A nanobody against a four-helix bundle

A phenylalanine stands out on the helical face of a four-helix bundle protein from a Flavobacteriales bacterium, with aliphatic side chains beside it and glutamates and histidines nearby. This face is the target of a 113-residue nanobody. All structures and binding effects described here come from computation, and none has been measured.

Target sequence: MPLHFDNVRKAVHAMLNDVVEQGFKHSLEFPNDSESAHKIIENANTSLTDIINFARKDNLMHNADVKQEAFRHTIKQAEKTSLKLLSEIQQMRRHQIMTKHKLKKSDLVTK

Starting nanobody: DVQLQASGGGSVQAGGSLRLSCVASQNISTFKAMGWYRQVPGSQRERVALIFRGQTTYAGSVEGRFTISRDNAKNSIYLQMNNLKPEDSAVYYCRAYKGSFYWGQGTQVTVSS

Predicted starting complex, target first:
Amino acid sequence: MPLHFDNVRKAVHAMLNDVVEQGFKHSLEFPNDSESAHKIIENANTSLTDIINFARKDNLMHNADVKQEAFRHTIKQAEKTSLKLLSEIQQMRRHQIMTKHKLKKSDLVTK
Amino acid sequence: DVQLQASGGGSVQAGGSLRLSCVASQNISTFKAMGWYRQVPGSQRERVALIFRGQTTYAGSVEGRFTISRDNAKNSIYLQMNNLKPEDSAVYYCRAYKGSFYWGQGTQVTVSS
């Protein structure tokens, strides 16, 4: 199944949209952690923009088999990057939930 | 590319009100998120308000005093700032997300004691 640069660009953008969606959802749920979530979204933009730019350079390759393998590698790398960033958002969420639980215990302590 | 133009800053006494406006160069109905940030010299920009999918959220320090809103017909978002305090003094920036983040130019808000 041959890949074209436009297929790669669309796939990478879809992965970025997933990270962006989860990042904004975290920002709404945990307002005090909004900047950390937005930093993850910005990291996703930078990383995936760089990935698309590398794929654009790969698109200039003359050997079709080498180009196809480069495109497949690029998609797998984008998948790995997006899953890592989604995992970071989940880790931030877990931390925020634990922090809220700890603060509630502190509020119940009487002198 | 999206261009954002913020305006409405100025000087006001503590307890006063200001309304900031941010006009976009593209139809804001296509934006995934929009918001307001502020920055004092020597500090990082902090989020003041965010709209995402019709839901709004605010920084704790401005909750109940500031209201973010949008007007799709005027292609604008607003920040109504009531009961202003000296610590609200900052440069205010609007921000939007449509495939990437875009920043507006800042507008200065100065609140006197």

Numbering runs sequentially along each chain, without an antibody scheme. Each design is compared with the baseline, the best design so far, which at first is the starting nanobody.

If we introduce R53H in CDR2, we can expect much tighter binding. The arginine forms a salt bridge with target Glu21, whereas histidine offers it a hydrogen bond. Elsewhere, binder Tyr97 gains a hydrogen bond to target Asn17, Arg47 meets target His38, and Phe101 trades contact with target Glu42 for Val20. The shorter side chain may let the whole interface settle better. This design becomes the baseline.

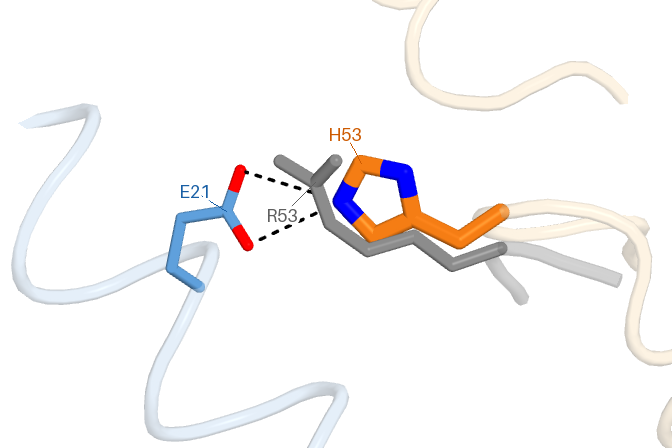
R53H beside Glu21, with the old side chain gray, the new one orange and target residues blue. Throughout, dashed lines are the polar contacts of just the one model drawn; the text goes by what most predictions agree on, which may be fewer bonds.

K32L in CDR1 is predicted to impair binding severely. The lysine bonds to target Asn17 and pairs with Glu21, neither of which leucine can do. The nanobody adopts a different pose, with the leucine against target Asn45.

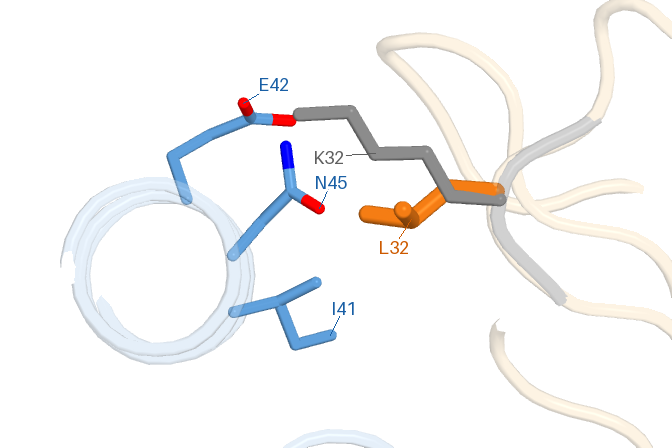
K32L with target Ile41, Glu42 and Asn45.

Computationally, the nanobody carrying Y97F in CDR3 binds far less favorably than the baseline. Tyrosine hydrogen-bonds to target Asn17 and rests on Val20; phenylalanine lies against Val20, Phe24 and Ile41. The added hydrophobic contact apparently cannot replace a hydroxyl that helps position the loop.

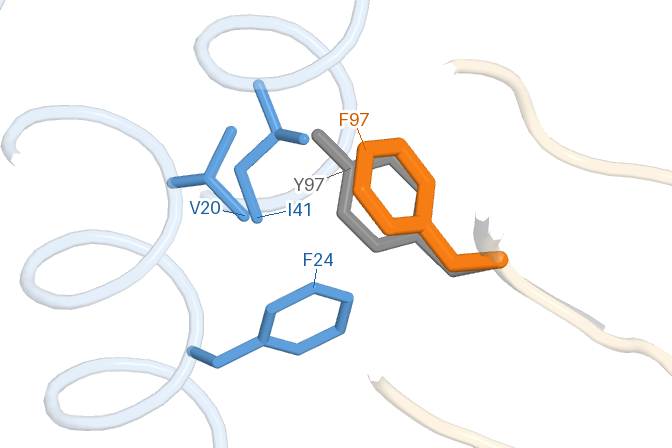
Y97F with target Val20, Phe24 and Ile41.

With R95K in CDR3, the prediction is much looser binding. Arginine forms a salt bridge with target Glu42, and lysine yields no reliable pose despite keeping the charge. The reach and multiple hydrogen-bond donors of the guanidinium group may be what matter.

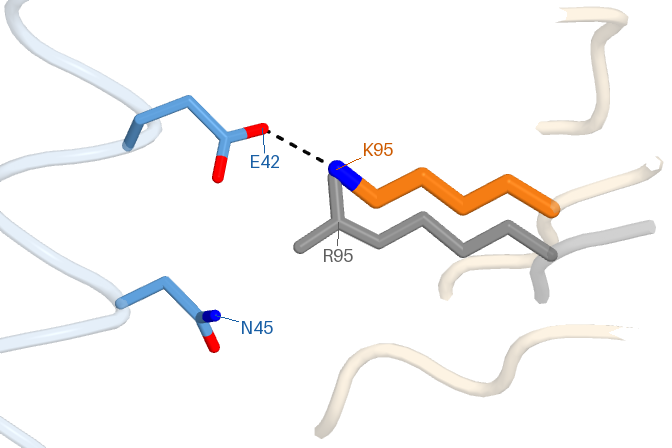
R95K with target Glu42 and Asn45.

F101M in CDR3 is expected to weaken binding greatly. The ring sits against target Val20, Ile41 and Asn45, while the methionine design cannot be placed with confidence. A flexible hydrophobic chain seems a poor stand-in for a rigid, flat surface.

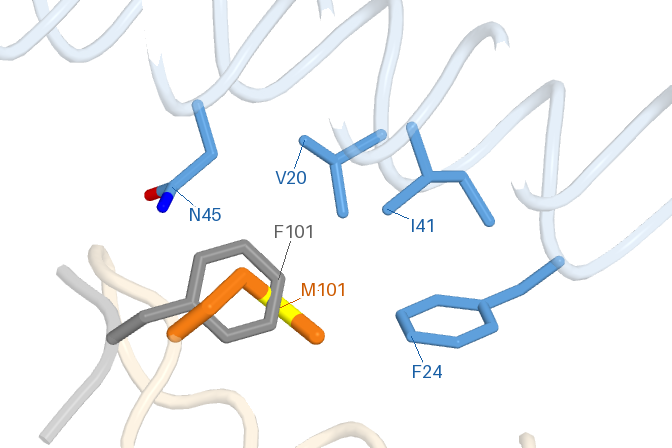
F101M with target Val20, Phe24, Ile41 and Asn45.

In the model, R95L compares very unfavorably with the baseline. Leucine has no means of pairing with target Glu42, and again the pose is uncertain. Together with the lysine result, this suggests a need for arginine itself.

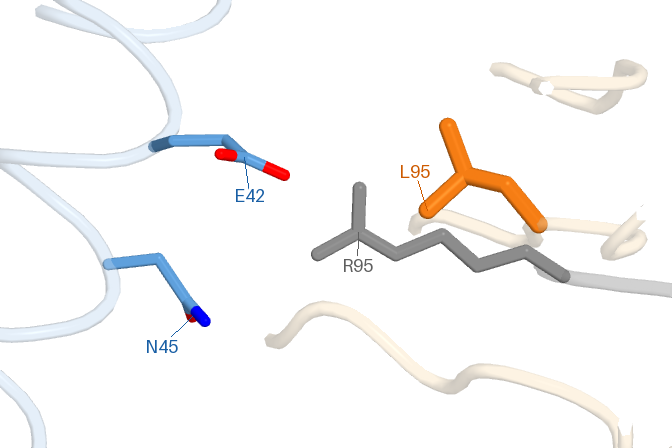
R95L with target Glu42 and Asn45.

If we introduce G99L in CDR3, we can expect looser binding. Glycine only grazes target His13 and Leu16, and leucine merely brushes Asn45. Binder Tyr97 loses its bond to target Asn17, and Arg47 swaps target Ser34 and His38 for Ser27. The extra bulk appears to disturb its neighbors without finding a good partner.

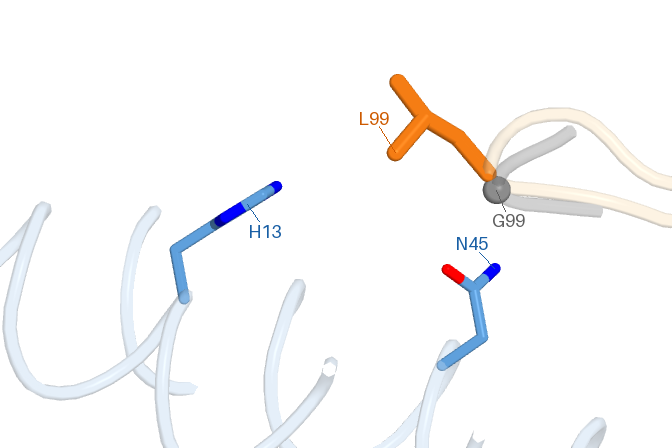
G99L with target His13 and Asn45.

K32Y is predicted to impair binding severely. The lysine's links to target Asn17 and Glu21 give way to an unresolved pose. Tyrosine can donate a hydrogen bond, but like leucine it is neutral, so this polar patch may prefer a charged amine on a flexible arm.

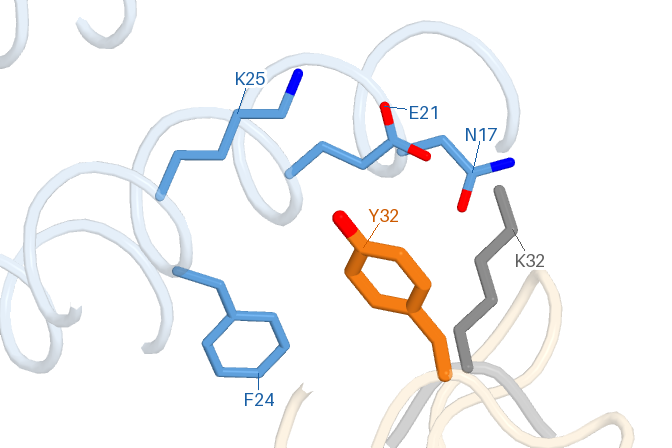
K32Y with target Asn17, Glu21, Phe24 and Lys25.

Computationally, the nanobody carrying S100R in CDR3 binds less favorably than the baseline. Serine makes glancing contact with target His13, and arginine does little more at Asn45. Binder Lys32 gains packing on target Val20 and Phe24, but Tyr97 lets go of target Asn17 and Phe101 leaves Val20, which may outweigh the gain.

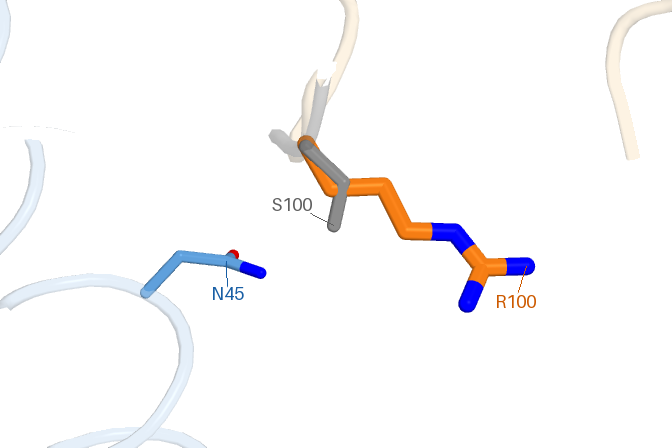
S100R with target Asn45.

With F52N in CDR2, the prediction is much looser binding. Phenylalanine spans target Glu21, Phe24 and Leu28, whereas asparagine finds no lasting partner. The pose shifts and binder Thr57 also leaves target Leu28. A short polar group presumably cannot cover this largely hydrophobic surface.

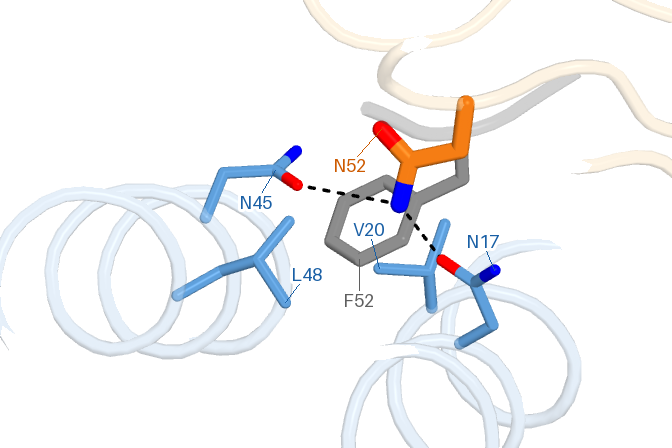
F52N with target Asn17, Val20, Asn45 and Leu48.

Y97N is expected to weaken binding greatly. Asparagine touches target Phe24 in place of the tyrosine's partners, Asn17 and Val20. The pose moves, and binder Leu50 comes off target Phe24. Polarity without a ring seems no more sufficient than a ring without polarity.

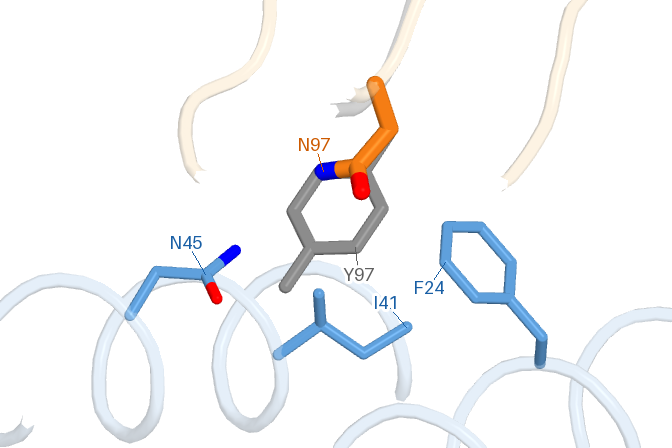
Y97N with target Phe24, Ile41 and Asn45.

In the model, F52Q compares unfavorably with the baseline. Glutamine loses the ring's contact with target Glu21 but still reaches Phe24 and Leu28, adding hydrogen bonds to Ser27 and the Phe24 backbone. Binder Leu50 and Thr57, however, leave target Phe24 and Leu28, respectively. Glutamine's length may explain why it suffers less than asparagine, yet its new bonds do not appear to repay the lost packing.

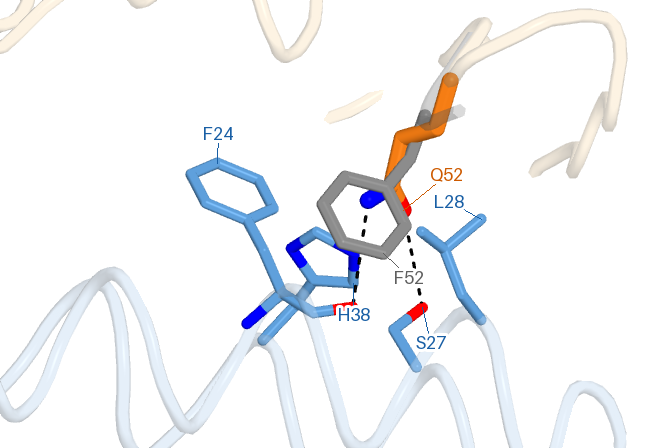
F52Q with target Phe24, Ser27, Leu28 and His38.

If we introduce S100H, we can expect looser binding. Like arginine, histidine exchanges the serine's faint contact with target His13 for an equally faint one with Asn45. The pose shifts, drawing binder Leu50 from target Phe24 and Gln55 from target Leu28. Both results suggest that a small residue fits this part of the loop better.

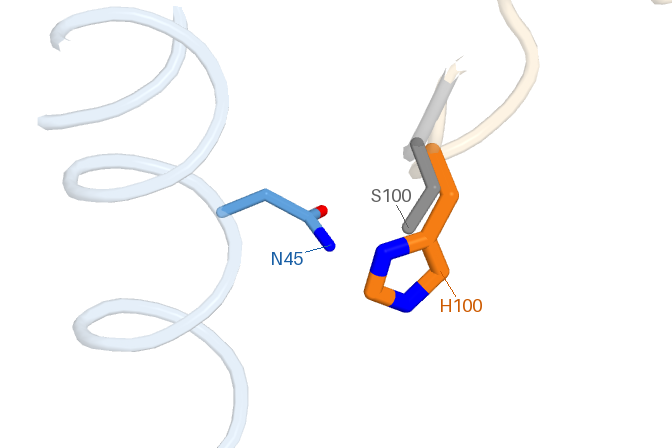
S100H with target Asn45.

Y97W is predicted to impair binding. Tryptophan keeps the tyrosine's contact with target Val20 and spreads over Asn17, Glu21 and Phe24, but the hydrogen bond to Asn17 is gone. Its broad surface may soften the loss relative to phenylalanine and asparagine. None of the three reproduces that bond.

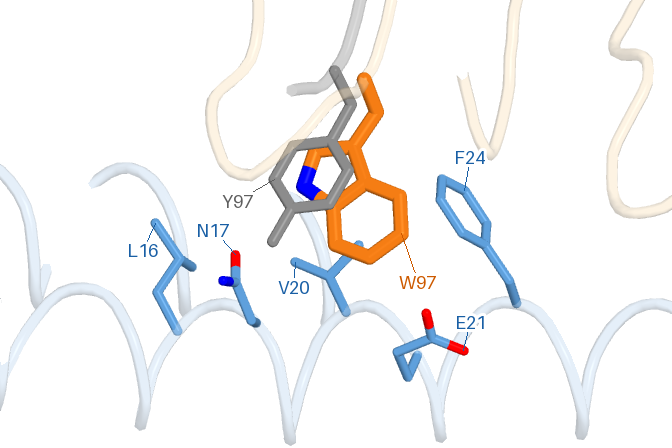
Y97W with target Leu16, Asn17, Val20, Glu21 and Phe24.

Computationally, the nanobody carrying F101Y binds far less favorably than the baseline. Phenylalanine lies on target Val20, Ile41 and Asn45, but tyrosine ends up against target Phe54 and Lys57 in another pose altogether. The original site may have neither room nor a partner for a hydroxyl.

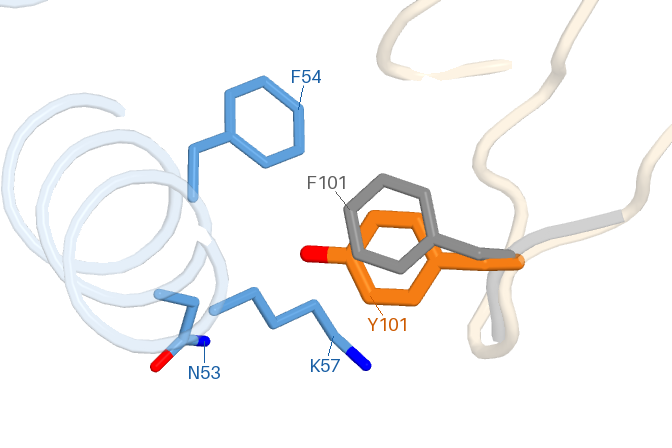
F101Y with target Asn53, Phe54 and Lys57.

With G99Q, the prediction is looser binding. Where glycine skims target His13 and Leu16, glutamine skims Leu16 and Asn45. Binder Tyr97 loses its bond to target Asn17, and Phe101 slips from target Val20 to Glu42. As with leucine, the side chain seems to unsettle the loop while adding little.

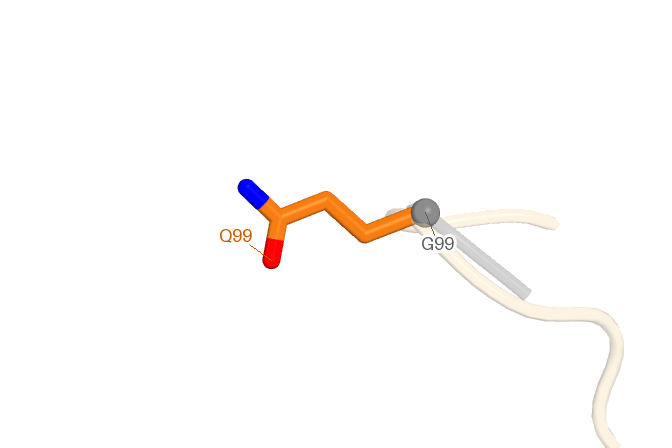
G99Q, with no target residue near enough to be drawn.

G99E is predicted to improve binding. Glutamate turns the glycine's marginal contact with target His13 into real packing, and binder Ser100 joins it there. Binder Arg47 gains a salt bridge with target Glu35, while Lys32 loses its own with target Glu21. Since the similarly sized glutamine does not help, the negative charge is the likely difference, perhaps through attraction to the histidine, although no salt bridge appears there. This design becomes the baseline.

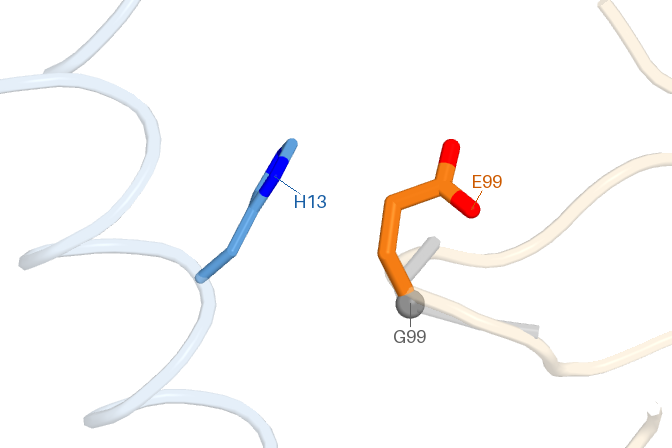
G99E with target His13.

The best design overall is R53H+G99E. It has a confidently modelled interface and is predicted to bind far better than the starting nanobody.

Final nanobody: DVQLQASGGGSVQAGGSLRLSCVASQNISTFKAMGWYRQVPGSQRERVALIFHGQTTYAGSVEGRFTISRDNAKNSIYLQMNNLKPEDSAVYYCRAYKESFYWGQGTQVTVSS

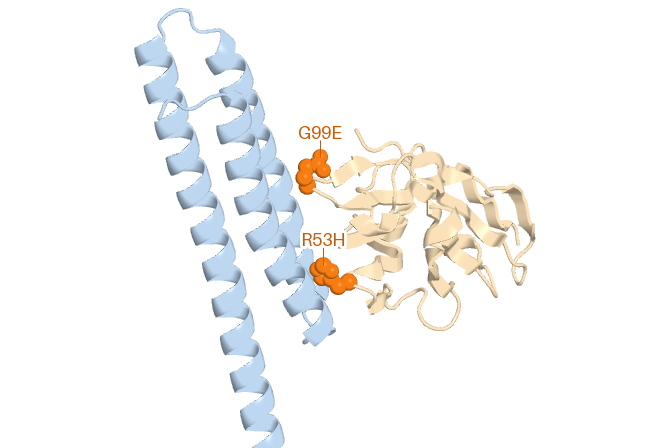
The final complex, with the target pale blue, the nanobody pale orange and the substituted side chains as orange spheres.

The predictions favor a binder that covers the target's hydrophobic center with aromatic rings. Binder Phe52 suits target Phe24 and Leu28, and Phe101 suits target Val20 and Ile41. Binder Tyr97 supplies both a ring for target Val20 and a hydroxyl for Asn17. Binder Ala33 and Leu50 complete the cover over target Phe24, although neither is varied here.

Around that center, the favored polar partners are specific: binder Arg95 for target Glu42, Lys32 for target Asn17, His53 for target Glu21, and Glu99 with a small Ser100 beside target His13. Framework Arg47, also unvaried, engages target Ser34, Glu35 and His38.

The predictions argue against amides at binder position 52, leucine or glutamine at 99, bulk at 100, and neutral replacements for Lys32. They also discourage seemingly conservative swaps such as R95K, Y97F and F101Y. On this face, extra contacts seem worthwhile mainly when the central packing and the bond from binder Tyr97 to target Asn17 stay in place.